# Fitting a minibinder to a STAS/SEC14 domain protein

How do you cover a greasy patch of protein without stranding the charges around it? That is the problem at this largely helical site on a STAS/SEC14 domain-containing protein from Hymenobacter, where aliphatic and aromatic side chains lie among acidic and basic ones.

The target sequence is: MELQPLFETPNFTIAHDDLHHWLYISWRGEYDCTAVITGCILILRHIELTKSQKILNDSSQVLDGWNEVTRWVGESFFQELANHGVRAVAWVKAEDWPAKAAINEAMQYVSQPLADTFDDTVAACRWLENIR

The starting design, a minibinder of 69 residues, is: PDYKALTKEIIVENSEALKEIVDPDKAQRLSEVADRFLAKLKGAEENNFDDFLAFAREAENQMMDIVDQ

Backbone model:
């Protein structure tokens, strides 16, 4: 990965991967529902600015707190990504098991774009590379 | 859920977070954007998530236009 930061705080990163030409997102630490929605809005902005069609969504270090918006993430946010030309999302699951469960729940609501979950970034990256 | 209250919280929290990472001139401009959107939000009668989300997205875009300058 050759990451160029676009937006960064201590617990949230949006970066462009110049090697693979996709967005890399890293979520770290505690999130409540408003913080998740804010991060999603920032992702949509950077998809618009970069025209990226693939997302590597790294939630490996995220914690619990956002269960009330899992359906919105899976249904509405993912649909908005697809509406903006995103064709694939690789979602790296949280190590924290309550947060991992929330990710699995959100995935139940995803219809588009093409999306899958992974235990690590290496597997996620390999999968994304093979999406046309 | 009270989507008007959720949207207010998003605008306030995001403007405060962004003000911590920019210079004082940009911080003042961020406050002005947040105040305008909060004033518009007070008059809003709709209570569905998609309408208030579109509102929050517009506020965020104007704030990030300032941050990215």
């Amino acid at each position: 990965m050759e990451l160029q930061p676009l937006f960064e705080t201590p617990n949230f990163t949006i970066a462009h991967d110049d090697l693979h030409h996709w967005l890399y997102i890293s979520w770290r630490g505690e999130y409540d529902c408003t913080a998740v929605i804010t991060g999603c809005i920032l992702i949509l902005r950077h998809i618009e600015l970069t025209k990226s069609q693939k997302i590597l969504n790294d939630s490996s270090q995220v914690l619990d707190g956002w269960n009330e918006v899992t359906r919105w993430v899976g249904e509405s946010f993912f649909q908005e990504l697809a509406n903006h030309g995103v064709r694939a999302v690789a979602w790296v699951k949280a190590e924290d098991w309550p947060a991992k469960a929330a990710i699995n729940e959100a995935m139940q609501y995803v219809s588009q774009p093409l999306a899958d979950t992974f235990d690590d970034t290496v597997a996620a990256c390999r999968w994304l590379e093979n999406i046309r | 859920p009270d989507y008007k209250a959720l949207t207010k919280e998003i605008i306030v929290e995001n403007s405060e977070a962004l003000k911590e990472i920019v210079d004082p001139d940009k911080a003042q401009r961020l406050s002005e954007v947040a105040d305008r959107f909060l004033a518009k939000l007070k008059g809003a009668e709709e209570n569905n998530f998609d309408d208030f989300l579109a509102f929050a997205r517009e506020a965020e875009n104007q704030m990030m236009d300032i941050v990215d300058q």

Every structure here is predicted, and every verdict on binding is computed from those models rather than measured. Each candidate is compared with the reference, the best design so far, and its mutations carry forward only if it becomes the new reference. Residues belong to the binder unless identified as the target's.

## 1. Glu9 and Glu13

Would glycine in place of Glu9, with isoleucine in place of Glu13, make the binder bind any differently?

Prediction: Yes, far more weakly. In helix 1, Glu9 rests against the target's Thr34, and Glu13 hydrogen-bonds to it despite lying near the like charge of the target's Asp32. The candidate cannot be placed reliably on the target. Glycine may loosen the helix, and isoleucine's side chain cannot hydrogen-bond, but neither effect is isolated.

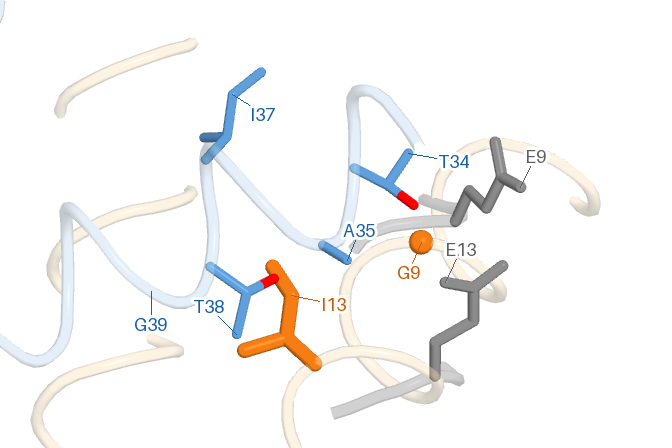
Gly9 and Ile13 overlaid on the earlier pose near target Thr34, Ile37 and Thr38, with old side chains gray, new ones orange and target residues blue. Here and below, any dashes link polar atoms that lie close in one sampled model; a bond that most other predictions lack is treated as absent in the text.

## 2. Leu53 and Asp68

Would binding be better or worse with proline in place of Leu53 and phenylalanine in place of Asp68?

Prediction: Much worse. In helix 3, Leu53 meets the target's Ile41 and Trp72, while Asp68 forms a salt bridge with the target's Arg45. No convincing complex remains. Proline tends to break helices and phenylalanine has no charge, so either could be responsible.

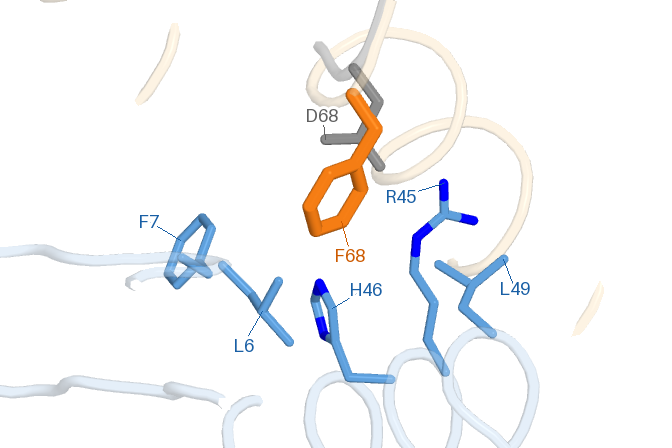
Phe68 overlaid on the earlier pose near target Phe7, Arg45, His46 and Leu49.

## 3. Asp68

Is phenylalanine in place of Asp68, on its own, an upgrade over the reference?

Prediction: No, it is a large downgrade. The model again finds no dependable binding arrangement. This mutation is enough without the proline, which suggests that pairing an acid with the target's Arg45 anchors the end of helix 3.

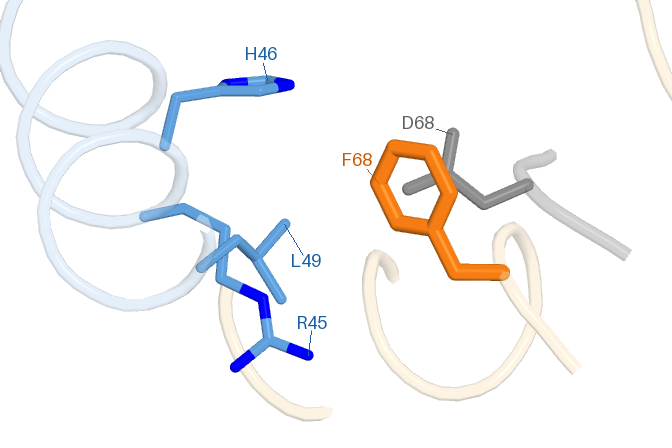
Phenylalanine in place of Asp68, with target Arg45, His46 and Leu49.

## 4. Glu9 and Ile21

Which way does affinity shift with lysine in place of Glu9 and glutamine in place of Ile21?

Prediction: Upward; affinity likely rises, and this candidate becomes the reference. Lys9 lies against the target's Thr34 as glutamate does, while position 21, also in helix 1, has no consistent target contact before or after. A positive charge may suit the target's nearby Asp32, though the gain cannot be assigned to either mutation alone.

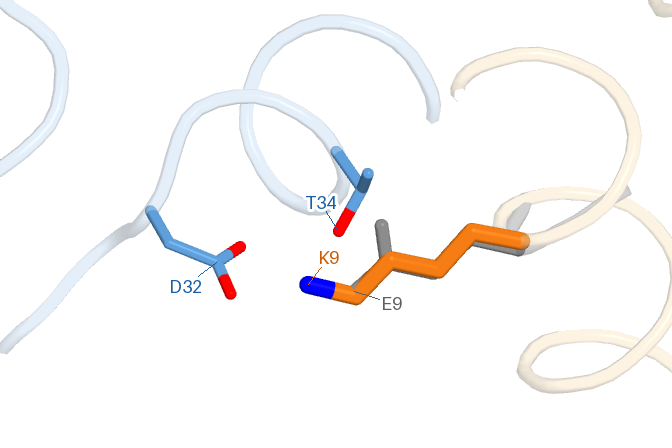
Lysine in place of Glu9, with target Asp32 and Thr34.

## 5. Phe49 and Asp65

Would leucine in place of Phe49, with phenylalanine in place of Asp65, change how the binder binds?

Prediction: Yes, it binds far more weakly. In the reference's helix 3, Phe49 touches the target's Trp72 and Asp65 pairs with the target's Arg45. The candidate has no trustworthy placement, perhaps through losing the aromatic contact, the salt bridge or both.

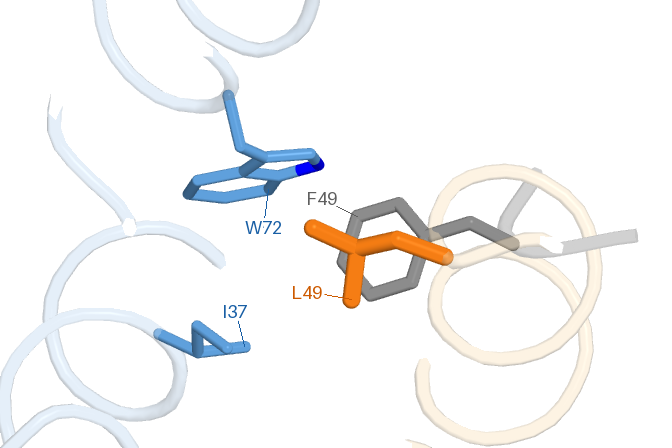
Leucine in place of Phe49, with target Ile37 and Trp72.

## 6. Ala56

Would the binder fare better or worse with lysine in place of Ala56?

Prediction: Much worse, apparently. Ala56, in helix 3, only grazes the target's Ile41, yet with lysine the model cannot settle on a complex. A long, charged side chain probably fits poorly beside this hydrophobic surface. Light contact does not guarantee spare room.

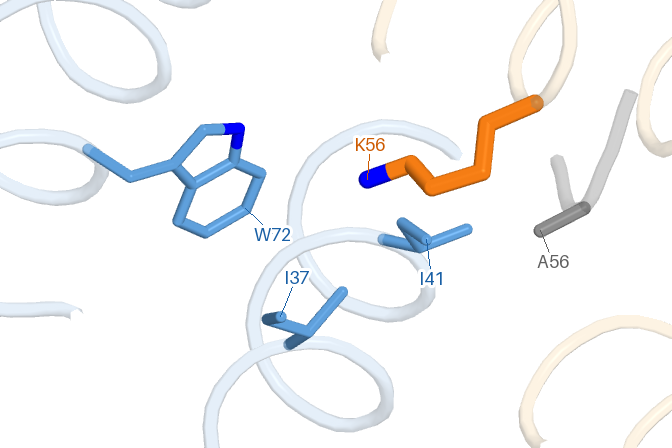
Lysine in place of Ala56, with target Ile37, Ile41 and Trp72.

## 7. Leu53

Is phenylalanine in place of Leu53 an upgrade for binding?

Prediction: Yes, a large one, and this becomes the reference. Phe53 keeps leucine's contacts with the target's Ile41 and Trp72 and also reaches its Ile37 and Leu44. The broader ring appears to fill a hydrophobic patch that leucine only partly covers.

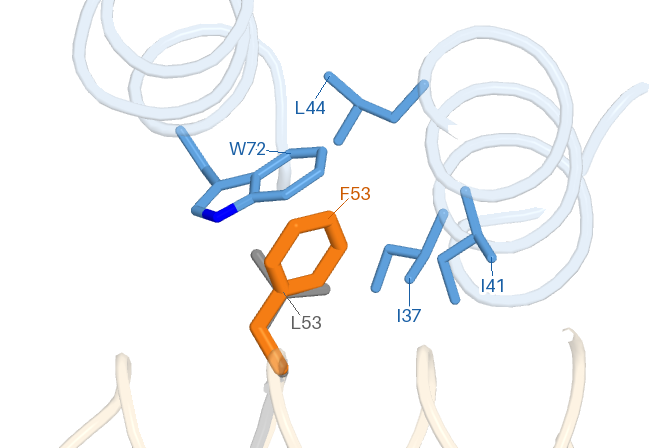
Phenylalanine in place of Leu53, with target Ile37, Ile41, Leu44 and Trp72.

## 8. Gly43 and Met64

In which direction does affinity move with lysine in place of Gly43 and glycine in place of Met64?

Prediction: Downward; it likely drops steeply. Gly43, in helix 2, has no regular target contact, whereas Met64, in helix 3, nestles against the target's Phe7, Leu42 and Arg45. The candidate yields no reliable complex. Losing methionine's packing is the natural suspect, but Lys43 may contribute.

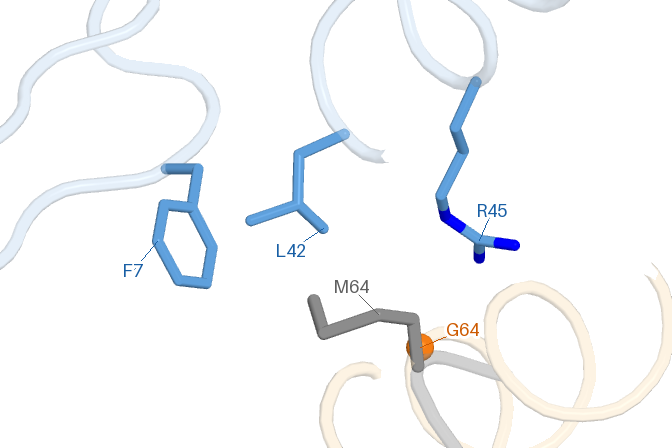
Glycine in place of Met64, overlaid on the earlier pose with target Phe7, Leu42 and Arg45.

## 9. Glu60 and Asp65

Would aspartate in place of Glu60, with glutamate in place of Asp65, leave binding any different?

Prediction: Yes, weaker. In helix 3, Asp60 still touches the target's Ile41 and gains a salt bridge and backbone hydrogen bond to its Arg45, but position 65 loses its own bridge to that arginine. Asn61 also loses its backbone hydrogen bond there, and Met64 leaves the target's Phe7 and Leu42. Total charge is unchanged, so the reach of these acids seems to matter.

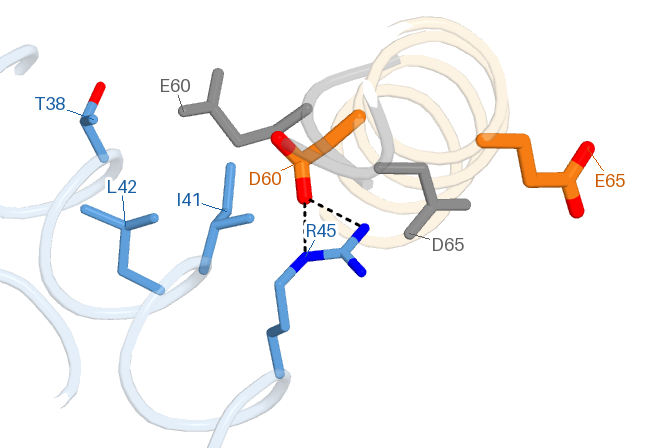
The new Asp60 and Glu65, with target Thr38, Ile41, Leu42 and Arg45.

## 10. Arg57

Would binding be better or worse with histidine in place of Arg57?

Prediction: Worse. From helix 3, Arg57 lies along the target's Ile41 and Leu44, forms salt bridges with its Glu48 and Glu80, and hydrogen-bonds to its His84. Histidine retains only the packing, presumably because it is shorter and mostly uncharged.

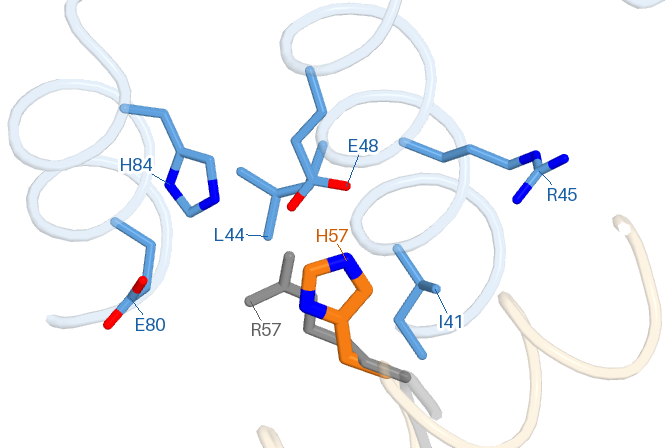
Histidine in place of Arg57, with target Ile41, Leu44, Glu48, Glu80 and His84.

## 11. Glu13 and Asn61

Is glycine in place of Glu13, with glutamine in place of Asn61, an upgrade?

Prediction: No, it is a downgrade. Position 13 gives up a faint contact with the target's Thr34. In helix 3, Gln61 still hydrogen-bonds to the target's Arg45 but lacks asparagine's additional backbone bond. Asn14 loses its hydrogen bond to the target's Thr38, and Met64 parts from the target's Phe7 and Leu42, suggesting that one or both mutations shift the binder's seating.

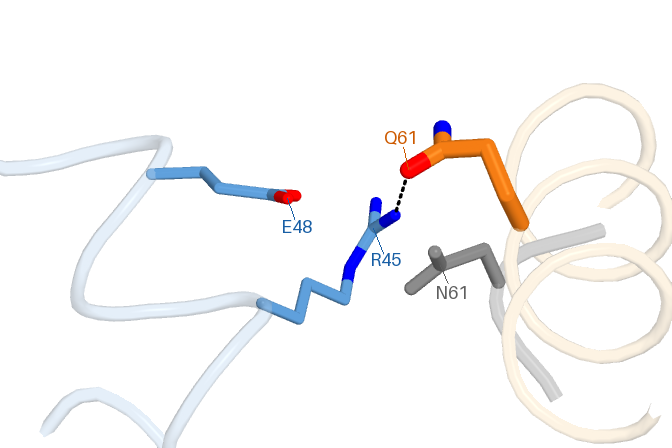
Glutamine in place of Asn61, with target Arg45 and Glu48.

## 12. Val33 and Met64

Where does affinity go with alanine in place of Val33 and glutamate in place of Met64?

Prediction: Downward; affinity likely falls. Position 33, in helix 2, has no lasting target contact either way. Glu64 stays against the target's Arg45 but loses its Phe7 and Leu42. A carboxylate is probably a poor partner for those nonpolar residues, although Ala33 could also affect the binder's fold.

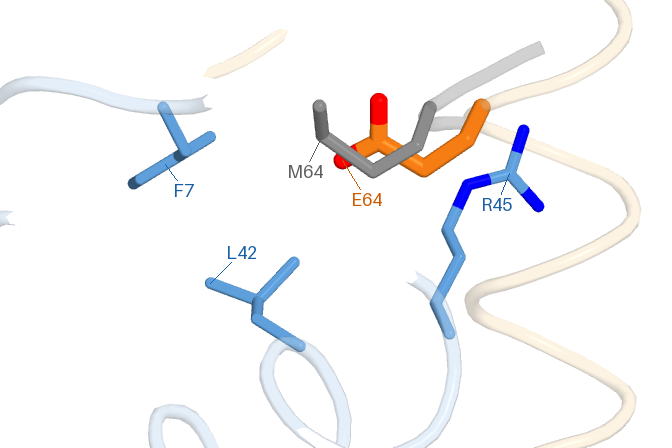
Glutamate in place of Met64, with target Phe7, Leu42 and Arg45.

## 13. Leu6 and Met64

Would methionine in place of Leu6, with glycine in place of Met64, alter binding?

Prediction: Yes, it weakens. In helix 1, Met6 engages the target's Cys33 and Thr34, where leucine merely brushes the threonine. Gly64, however, keeps only a trace of contact with the target's Arg45, and Asn14 and Asn61 each lose a hydrogen bond to the target. The added packing apparently cannot offset these losses.

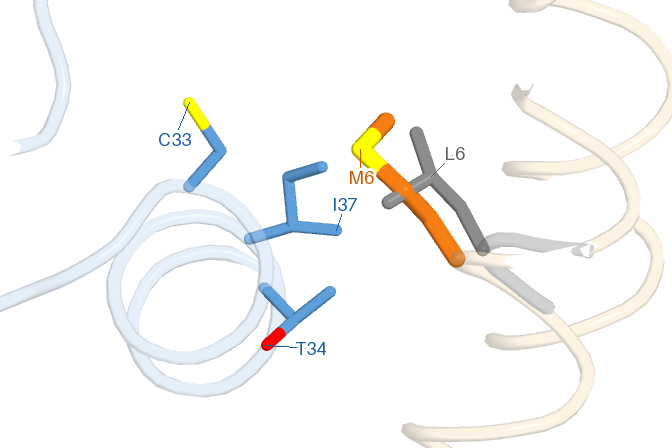
Methionine in place of Leu6, with target Cys33, Thr34 and Ile37.

## 14. Phe53 and Asp65

Would the binder do better or worse with tyrosine in place of Phe53 and glutamate in place of Asp65?

Prediction: Much worse. Tyr53 touches the same target residues as phenylalanine, while Glu65 scarcely meets the target's Arg45 and the salt bridge disappears. Burying tyrosine's hydroxyl might explain a steeper fall than in candidate 9, which also has Glu65. But that candidate has a substitute bridge from Asp60, so tyrosine's share remains uncertain.

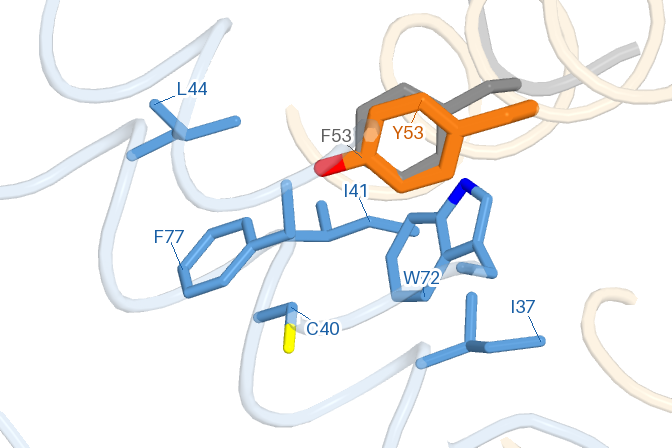
Tyrosine in place of Phe53, with target Ile37, Ile41, Leu44 and Trp72.

## 15. Arg57

Is valine in place of Arg57 an upgrade over the reference?

Prediction: No, a downgrade. Valine touches only the target's Ile41, giving up its Leu44 and all of arginine's polar partners. Together with the histidine result, this suggests that position 57 benefits from a long side chain with a positive tip.

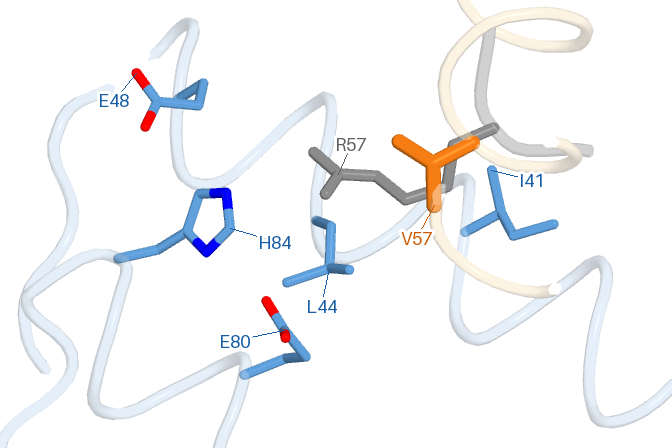
Valine in place of Arg57, with target Ile41, Leu44, Glu48, Glu80 and His84.

## 16. Ile10 and Asp68

Which way does affinity move with tyrosine in place of Ile10 and glutamine in place of Asp68?

Prediction: Downward, and likely a long way. In helix 1, position 10 trades the target's Thr34 and Ile37 for its Thr38 and Ile41. Gln68 offers the target's Arg45 a hydrogen bond instead of a salt bridge. Pro1, Leu6 and Phe53 gain contacts, while Asn14, Asn61 and Met64 lose some. Added bulk and lost charge may both disturb the fit.

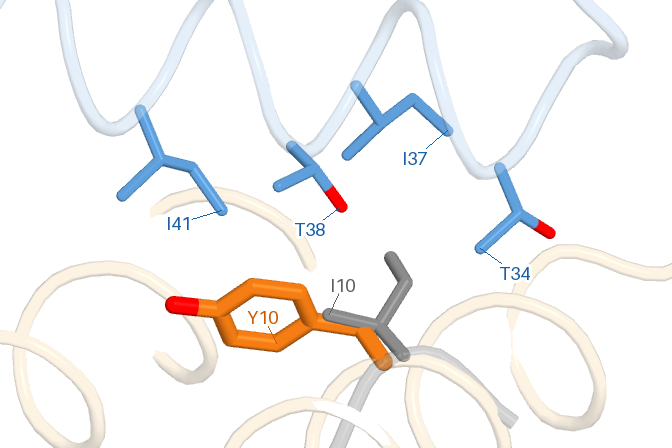
Tyrosine in place of Ile10, with target Thr34, Ile37, Thr38 and Ile41.

## 17. Glu46

Would isoleucine in place of Glu46 make the binder bind any differently?

Prediction: Yes, far more strongly, and this becomes the reference. Neither side chain at this loop position makes sustained contact with the target. Elsewhere, Lys9 gains a hydrogen bond to the target's Thr34, Ile10 reaches its Thr38, and Phe49 reaches its Cys33. The loop may help position the helices, but direct contacts do not explain the gain.

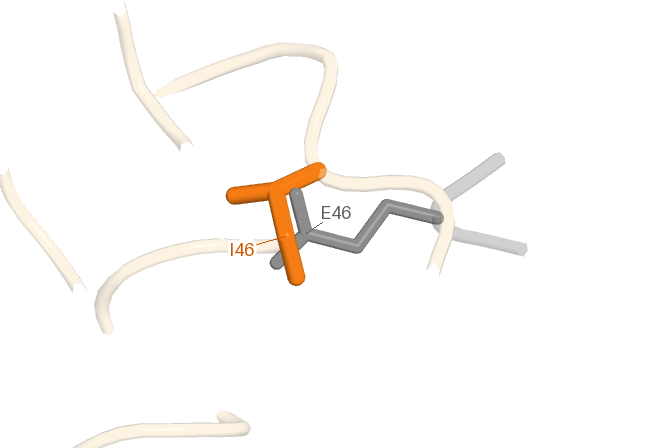
Isoleucine in place of Glu46, with no target residue near enough to draw.

## What this target wants from a binder

Candidate 17 is the best overall and is predicted to bind far better than the start. It carries forward Lys9, Gln21, Ile46 and Phe53.

Its sequence is: PDYKALTKKIIVENSEALKEQVDPDKAQRLSEVADRFLAKLKGAEINNFDDFFAFAREAENQMMDIVDQ

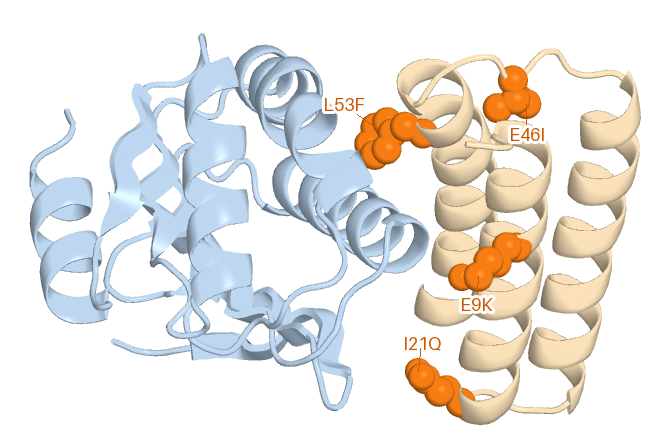
The whole final complex, with the target pale blue, the binder pale orange and side chains that differ from the start as orange spheres.

The predictions favor a hydrophobic center on helix 3. Phenylalanine at 53 covers the target's Ile37, Cys40, Ile41, Leu44 and Trp72, supported by Phe49 and Phe52, with a small alanine at 56. Farther along, methionine at 64 supplies nonpolar reach toward the target's Phe7 and Leu42.

Around that center, they favor closely matched polar groups. Arginine at 57 reaches the target's Glu48 and His84, and Asp50 hydrogen-bonds to its Trp72 and Ser76. Asparagine at 61 and aspartates at 65 and 68 gather around the target's Arg45. From helix 1, Lys9, Ile10 and Asn14 meet the stretch from the target's Asp32 to its Thr38 with a salt bridge, packing and hydrogen bonds. In the loop, isoleucine is preferred to glutamate at 46.

The predictions argue against lysine at 56, shorter side chains at 57 and removing the acid at 68. With less certainty, because the mutations come in pairs, they also discourage new glycines or prolines in the helices, tyrosine at 10 or 53, leucine at 49, glutamate at 64, and changes in side-chain length around the target's Arg45.